Interviewer: The target is HypB, a bacterial protein that helps hydrogenases mature. Where does our nanobody sit?

Designer: On a patch of helices and loops with both hydrophobic and charged side chains. Every structure and binding outcome here is computed, not measured.

Interviewer: The target sequence is: MLAFNFVSSPGAGKTSLLVRAVSELKQSRPVAVIEGDQQTSNDAERIRATGVPAIQINTGKGCHLDAAMVDEAYRRLPPLRGGLLFIENVGNLVCPAAFDLGEACKIVVFSTTEGEDKPLKYPDMFAASALMLINKIDLAPVLDFDLAQTIEYARRVNPKIEVLTISAKTGEGFSAFYAWIRKQADRVRASALGAVQG

The starting nanobody, numbered sequentially, is: QVKLEESGGGLVQAGGSLRLSCAASGRIFIIAAMGWFRQTPGKERELVAAINIKSGTTHYADSVKGRFTISRDNAKSTVYLQMNSLKPEDTAVYYCAAFTKGSGDEYWGPGTQVTVSS

Here is the predicted structure of the unmutated complex.
Amino acid sequence: MLAFNFVSSPGAGKTSLLVRAVSELKQSRPVAVIEGDQQTSNDAERIRATGVPAIQINTGKGCHLDAAMVDEAYRRLPPLRGGLLFIENVGNLVCPAAFDLGEACKIVVFSTTEGEDKPLKYPDMFAASALMLINKIDLAPVLDFDLAQTIEYARRVNPKIEVLTISAKTGEGFSAFYAWIRKQADRVRASALGAVQG
Amino acid sequence: QVKLEESGGGLVQAGGSLRLSCAASGRIFIIAAMGWFRQTPGKERELVAAINIKSGTTHYADSVKGRFTISRDNAKSTVYLQMNSLKPEDTAVYYCAAFTKGSGDEYWGPGTQVTVSS
């Protein structure tokens, strides 16, 4: 089982991204979602409507999930042998950066509607993330979005961060994102085989 | 917060025209771009046209280029979609949307039905 922790500011499109991804990926492998929210919301219902197993954690006034919350929710899910767990964290670019939930990596979801210098304003989150997904790429032309500058700022904070552009609304870029997910899964499988053999 | 109200939808014969309007109210100074999306039952919402409020830069879906024109009236905080040479495949619910720059917030109208009969 491979877990990804999705982090973002509010409004980056994290839920729409997850709804598309789980709907498409469930066709080939077990998929489940753990969703953190400060309030009961329609976002959890949108994820449940995909038909994948999903647990909502109400964080109350908390600005992040923690490992105990995720572990408790995980025990309530059906077995995910060879599957993917998507953790939708609270929409906050500060608090969740400090918390390891047991995930393989953090994925920071960024939107073309945000300022290009956000990686410099929230360096701990971008430093902690393996992948930046730039959502709403279909809006880039009308927002004068500077993709190259955004990547430069992110790489200044984290020289190893990978970057992909997507649109949850149109599906653009999701093939590359799924290829990236498969690459992470292959790395984990190869590491496990080496440990067993060596 | 920003509130959006669409108007101008309705029934029209193929080859005809409609003009959609979207009036924005509230904290309109945070809006960087506005646009129109459409959705048919069972399909995903797709971008139709968008405009940068400050520069006037426009973007259109390939399916509507040359037939639809997005424009703005900043004094009225209103965006228009002029839809000409309408086809039955243009039938959809049309949603107005407004997008901020910086915060990543977006705002949506309730939608207006456009029906193009053959």

Edited positions are the binder's, and the parent sequence is the best design so far. We begin with S to L at position 55 and F to D at position 99. S55 has no steady contact, while F99 packs against target T113 and L139. Stronger or weaker?

Designer: Neither; predicted binding is about level, so the parent sequence stays. D99 forms salt bridges with target K136 and K169, but binder K101 loses its bonds to target T112, E114 and E116. These changes may cancel.

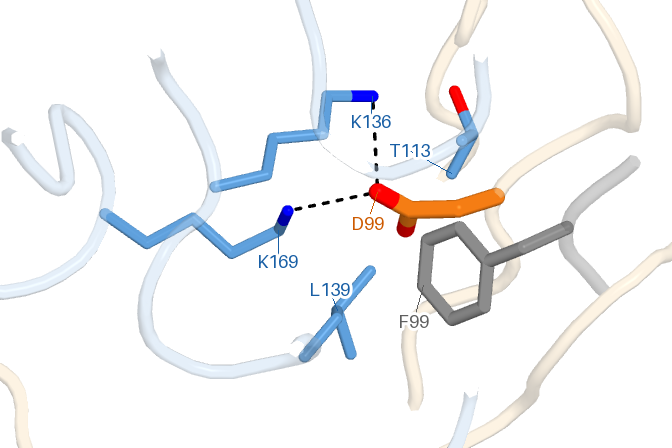
F to D at position 99 near target T113, K136, L139 and K169, with the old side chain gray, the new orange and the target blue. Dashes in these pictures mark polar contacts in a single prediction; the description keeps to bonds found in a majority of the models.

Interviewer: Take A to M at position 33 and T to D at position 100. A33 grazes target V142 and L143, and T100 grazes target T113. Is that a gain?

Designer: No, a predicted loss, with no reliable placement on the target. Methionine may crowd the interface, though the new charge could also matter.

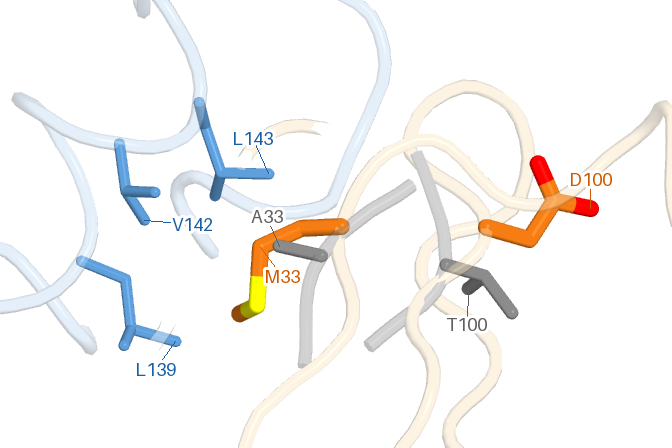
A to M at position 33 and T to D at position 100, near target L139, V142 and L143.

Interviewer: Consider A to L at position 33 with E to N at position 106. E106 forms salt bridges with target K136 and K169. How well does this bind?

Designer: Probably far less well, and the modelled complex is uncertain. Asparagine cannot keep those salt bridges, and leucine may be too bulky.

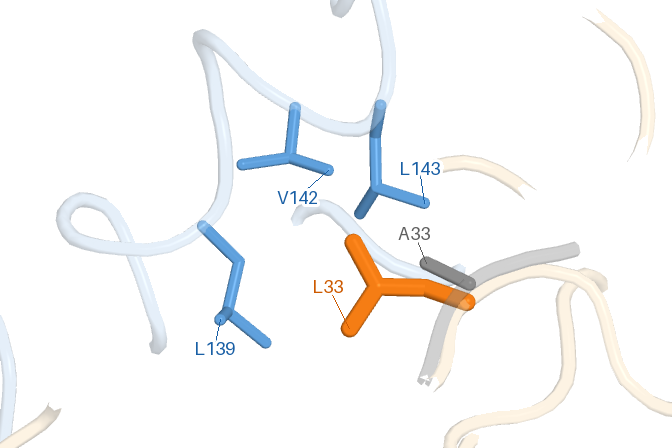
A to L at position 33, near target L139, V142 and L143.

Interviewer: Next come K to H at position 101 and G to H at position 104, in CDR3. K101 bonds to the backbone of target T112 and E114 and pairs with E116. G104's backbone bonds to target T113. Enhancing or reducing?

Designer: Expected to be strongly reducing, with no dependable pose. Histidine lacks lysine's reach and glycine's compactness, so either edit could be responsible.

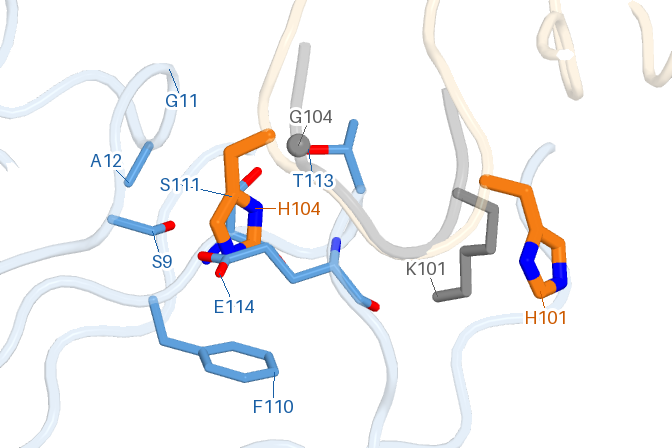
K to H at position 101 and G to H at position 104, laid onto the parent's pose near target G11, T113 and E114.

Interviewer: Say whether G to A at position 102 with G to T at position 104 raises binding. Both glycines hydrogen-bond through their backbones to target T113, and G102 also to G115.

Designer: It doesn't; predicted binding falls and the placement becomes doubtful. This close approach may leave little room for side chains.

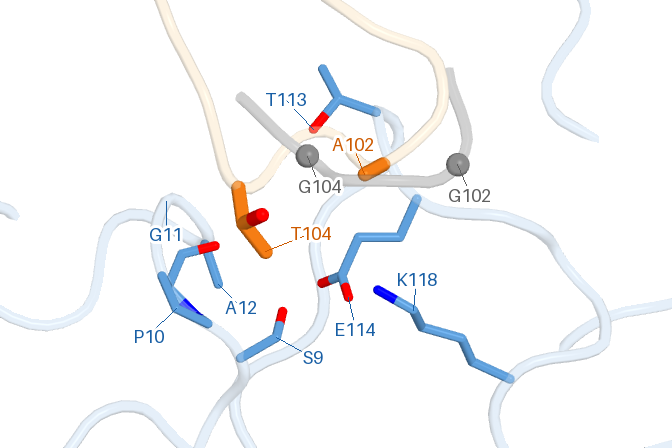
G to A at position 102 and G to T at position 104, laid onto the parent's pose near target G11, T113 and E114.

Interviewer: In CDR2 we have N to G at position 52 and S to T at position 55. N52 bonds to the backbone of target V142, and S55 is free. Stronger or weaker?

Designer: Stronger in the prediction, so this becomes the parent sequence. G52 only brushes V142 and T55 stays free, but binder A33 and K101 now reach target L143, and binder E44 switches from target R20 to R46. Removing a side chain may let the nanobody resettle.

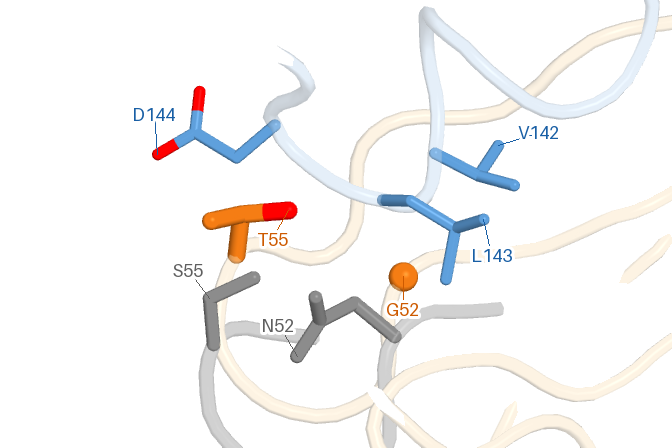
N to G at position 52 and S to T at position 55, near target V142, L143 and D144.

Interviewer: What about A to I at position 33 and G to F at position 102? A33 now rests against target V142 and L143, and G102 holds target T113 and G115. A gain?

Designer: No, a large predicted loss, without a trustworthy pose. Both edits add bulk where the fit already seems snug.

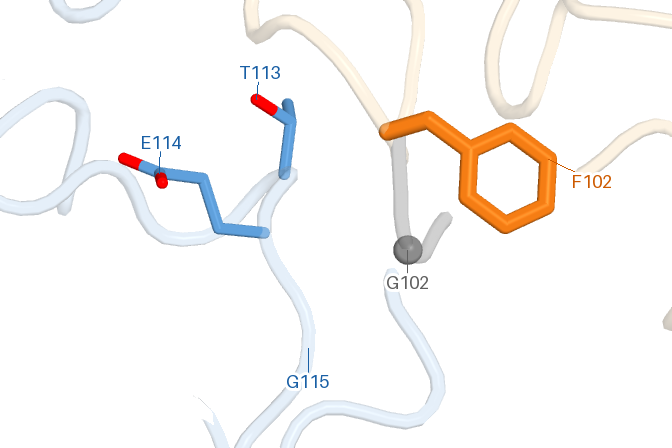
G to F at position 102, near target T113, E114 and G115.

Interviewer: This round has A to W at position 32 and H to F at position 59. A32 skims target V142 and L143, and H59 skims target D138, P141 and V142. How does it bind?

Designer: Probably much less well; no convincing complex emerges. Tryptophan may not fit, or position 59 may need a polar group.

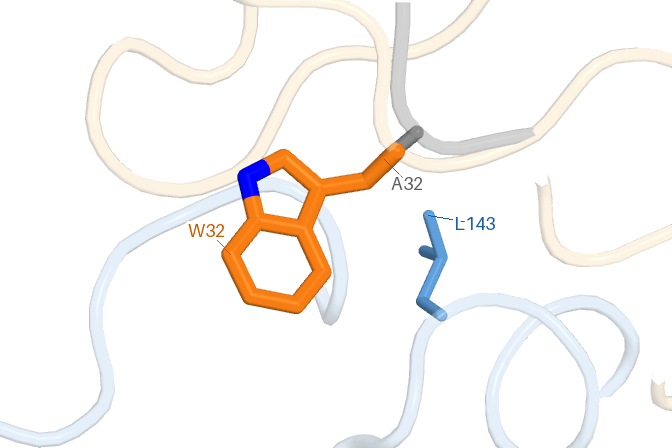
A to W at position 32, near target L143.

Interviewer: Take A to V at position 50 and T to Q at position 100. A50 packs against target V142, and T100 brushes target T113 and L143. Enhancing or reducing?

Designer: Expected to be enhancing, and both edits carry forward. V50 still meets V142, perhaps filling the space better, while Q100 stays peripheral. Binder K54 and T55 pick up target D144 and V142 respectively, though A33 loses its packing. Neither edit can take sole credit.

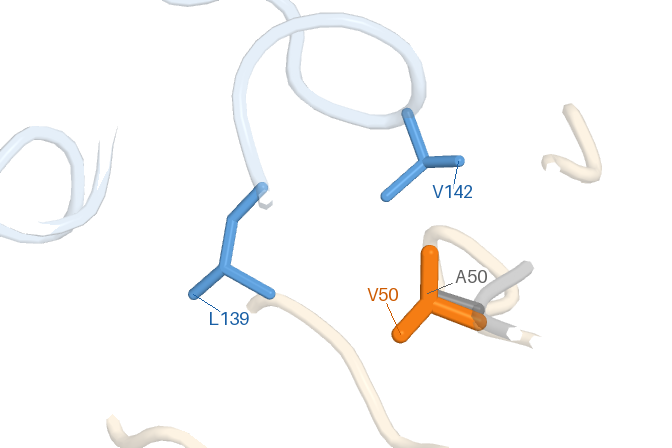
A to V at position 50, near target L139 and V142.

Interviewer: Does Y in place of D at position 105 raise binding? D105 only grazes target G11.

Designer: It doesn't; it sharply lowers predicted binding. Y105 finds no steady partner, and those K54 and T55 contacts vanish. The contacts don't readily explain so large a drop.

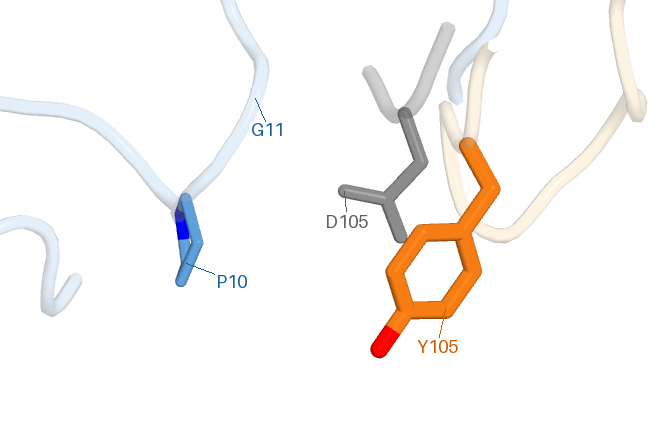
D to Y at position 105, near target P10 and G11.

Interviewer: Now K to Y at position 101. In this parent sequence, K101 just brushes target T113 and D144. Stronger or weaker?

Designer: About on par in the prediction, so lysine stays. Y101 lightly touches target T113 and G115, apparently trading one loose contact for another.

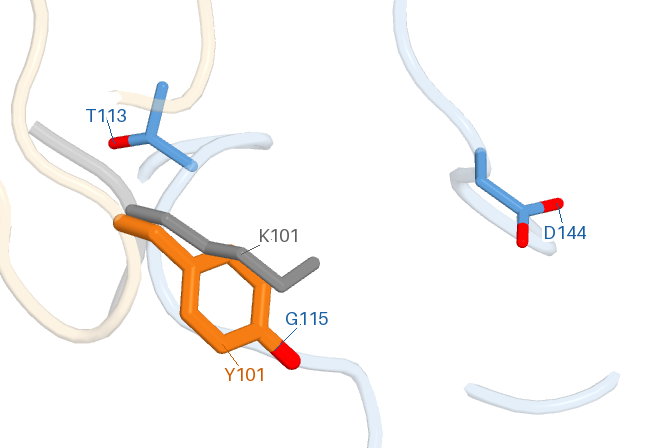
K to Y at position 101, near target T113, G115 and D144.

Interviewer: Consider H to N at position 59, where H59 currently leans on target P141. Is that a gain?

Designer: Yes, a predicted gain, giving a new parent sequence. N59 hydrogen-bonds to the backbone of target D138, which its small amide seems well placed to reach. Binder A33 regains target V142, although K54 and T55 lose their partners.

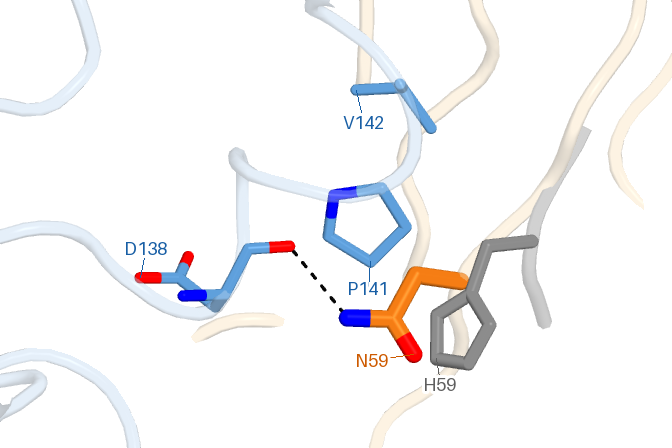
H to N at position 59, near target D138, P141 and V142.

Interviewer: Next are A to T at position 33 and G to R at position 52. A33 packs against target V142, which G52 just skims. How well does this bind?

Designer: Probably far less well, with the pose in doubt. Both larger side chains may compete for space around V142.

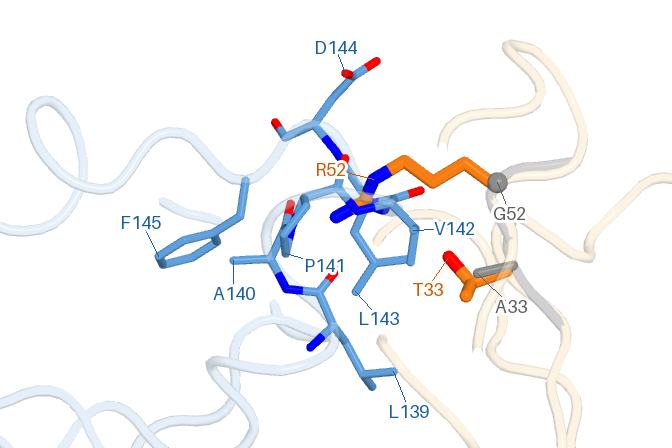
A to T at position 33 and G to R at position 52, laid onto the parent's pose near target P141, V142 and L143.

Interviewer: Take F to K at position 99 and K to Q at position 101. F99 lies against target T113 and L139, and K101 again bonds to target T112, E114 and E116. Enhancing or reducing?

Designer: Expected to be greatly reducing, with no reliable placement. Earlier variants tolerated aspartate at 99 and tyrosine at 101, so losing the original side chains may not explain it. K99 might be repelled by target K136 and K169.

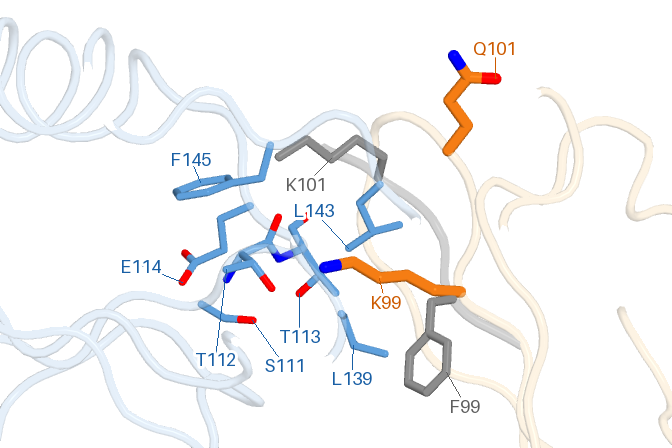
F to K at position 99 and K to Q at position 101, laid onto the parent's pose near target T113, E114 and L139.

Interviewer: Say whether T to N at position 55 with T to I at position 57 raises binding. T55 has no lasting contact, and T57 packs against target P141.

Designer: It does, by prediction, and both are kept. N55 hydrogen-bonds to target D144 and the backbone of V142, while I57 stays on P141. The amide plausibly anchors CDR2, and isoleucine may suit proline's nonpolar ring.

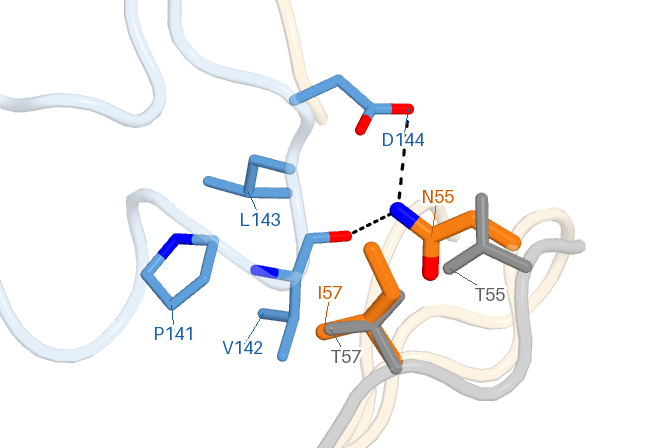
T to N at position 55 and T to I at position 57, near target P141, V142 and D144.

Interviewer: Which design is best overall?

Designer: That one, with a confidently modelled interface and predicted binding far better than at the start. It carries V50, G52, N55, I57, N59 and Q100: QVKLEESGGGLVQAGGSLRLSCAASGRIFIIAAMGWFRQTPGKERELVAVIGIKNGITNYADSVKGRFTISRDNAKSTVYLQMNSLKPEDTAVYYCAAFQKGSGDEYWGPGTQVTVSS

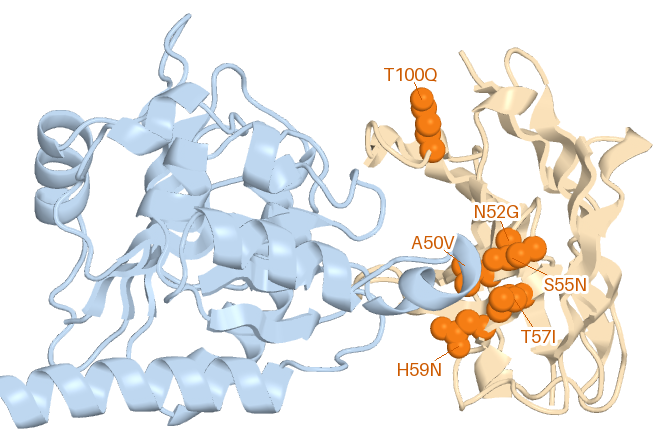
The final complex, with the target pale blue, the binder pale orange and the changed side chains as orange spheres.

Interviewer: So what does this target want?

Designer: The predictions favor modest hydrophobic side chains, binder A33, V50 and I57, against target L139, P141 and V142. They favor glycine at 52, and asparagines at 55 and 59 to bond with the nearby backbone and target D144.

In CDR3, they favor G102 and G104 close against target T113, and E106 facing target K136. F99 and K101 add packing and polar bonds but allow some substitution. In the framework, binder E44 pairs with target R46, while F37, R45 and L47 meet target K169.

They argue against tyrosine at 105, and against extra bulk at 32, 33, 52, 102 and 104 or lysine at 99, though those latter warnings all rest on paired edits.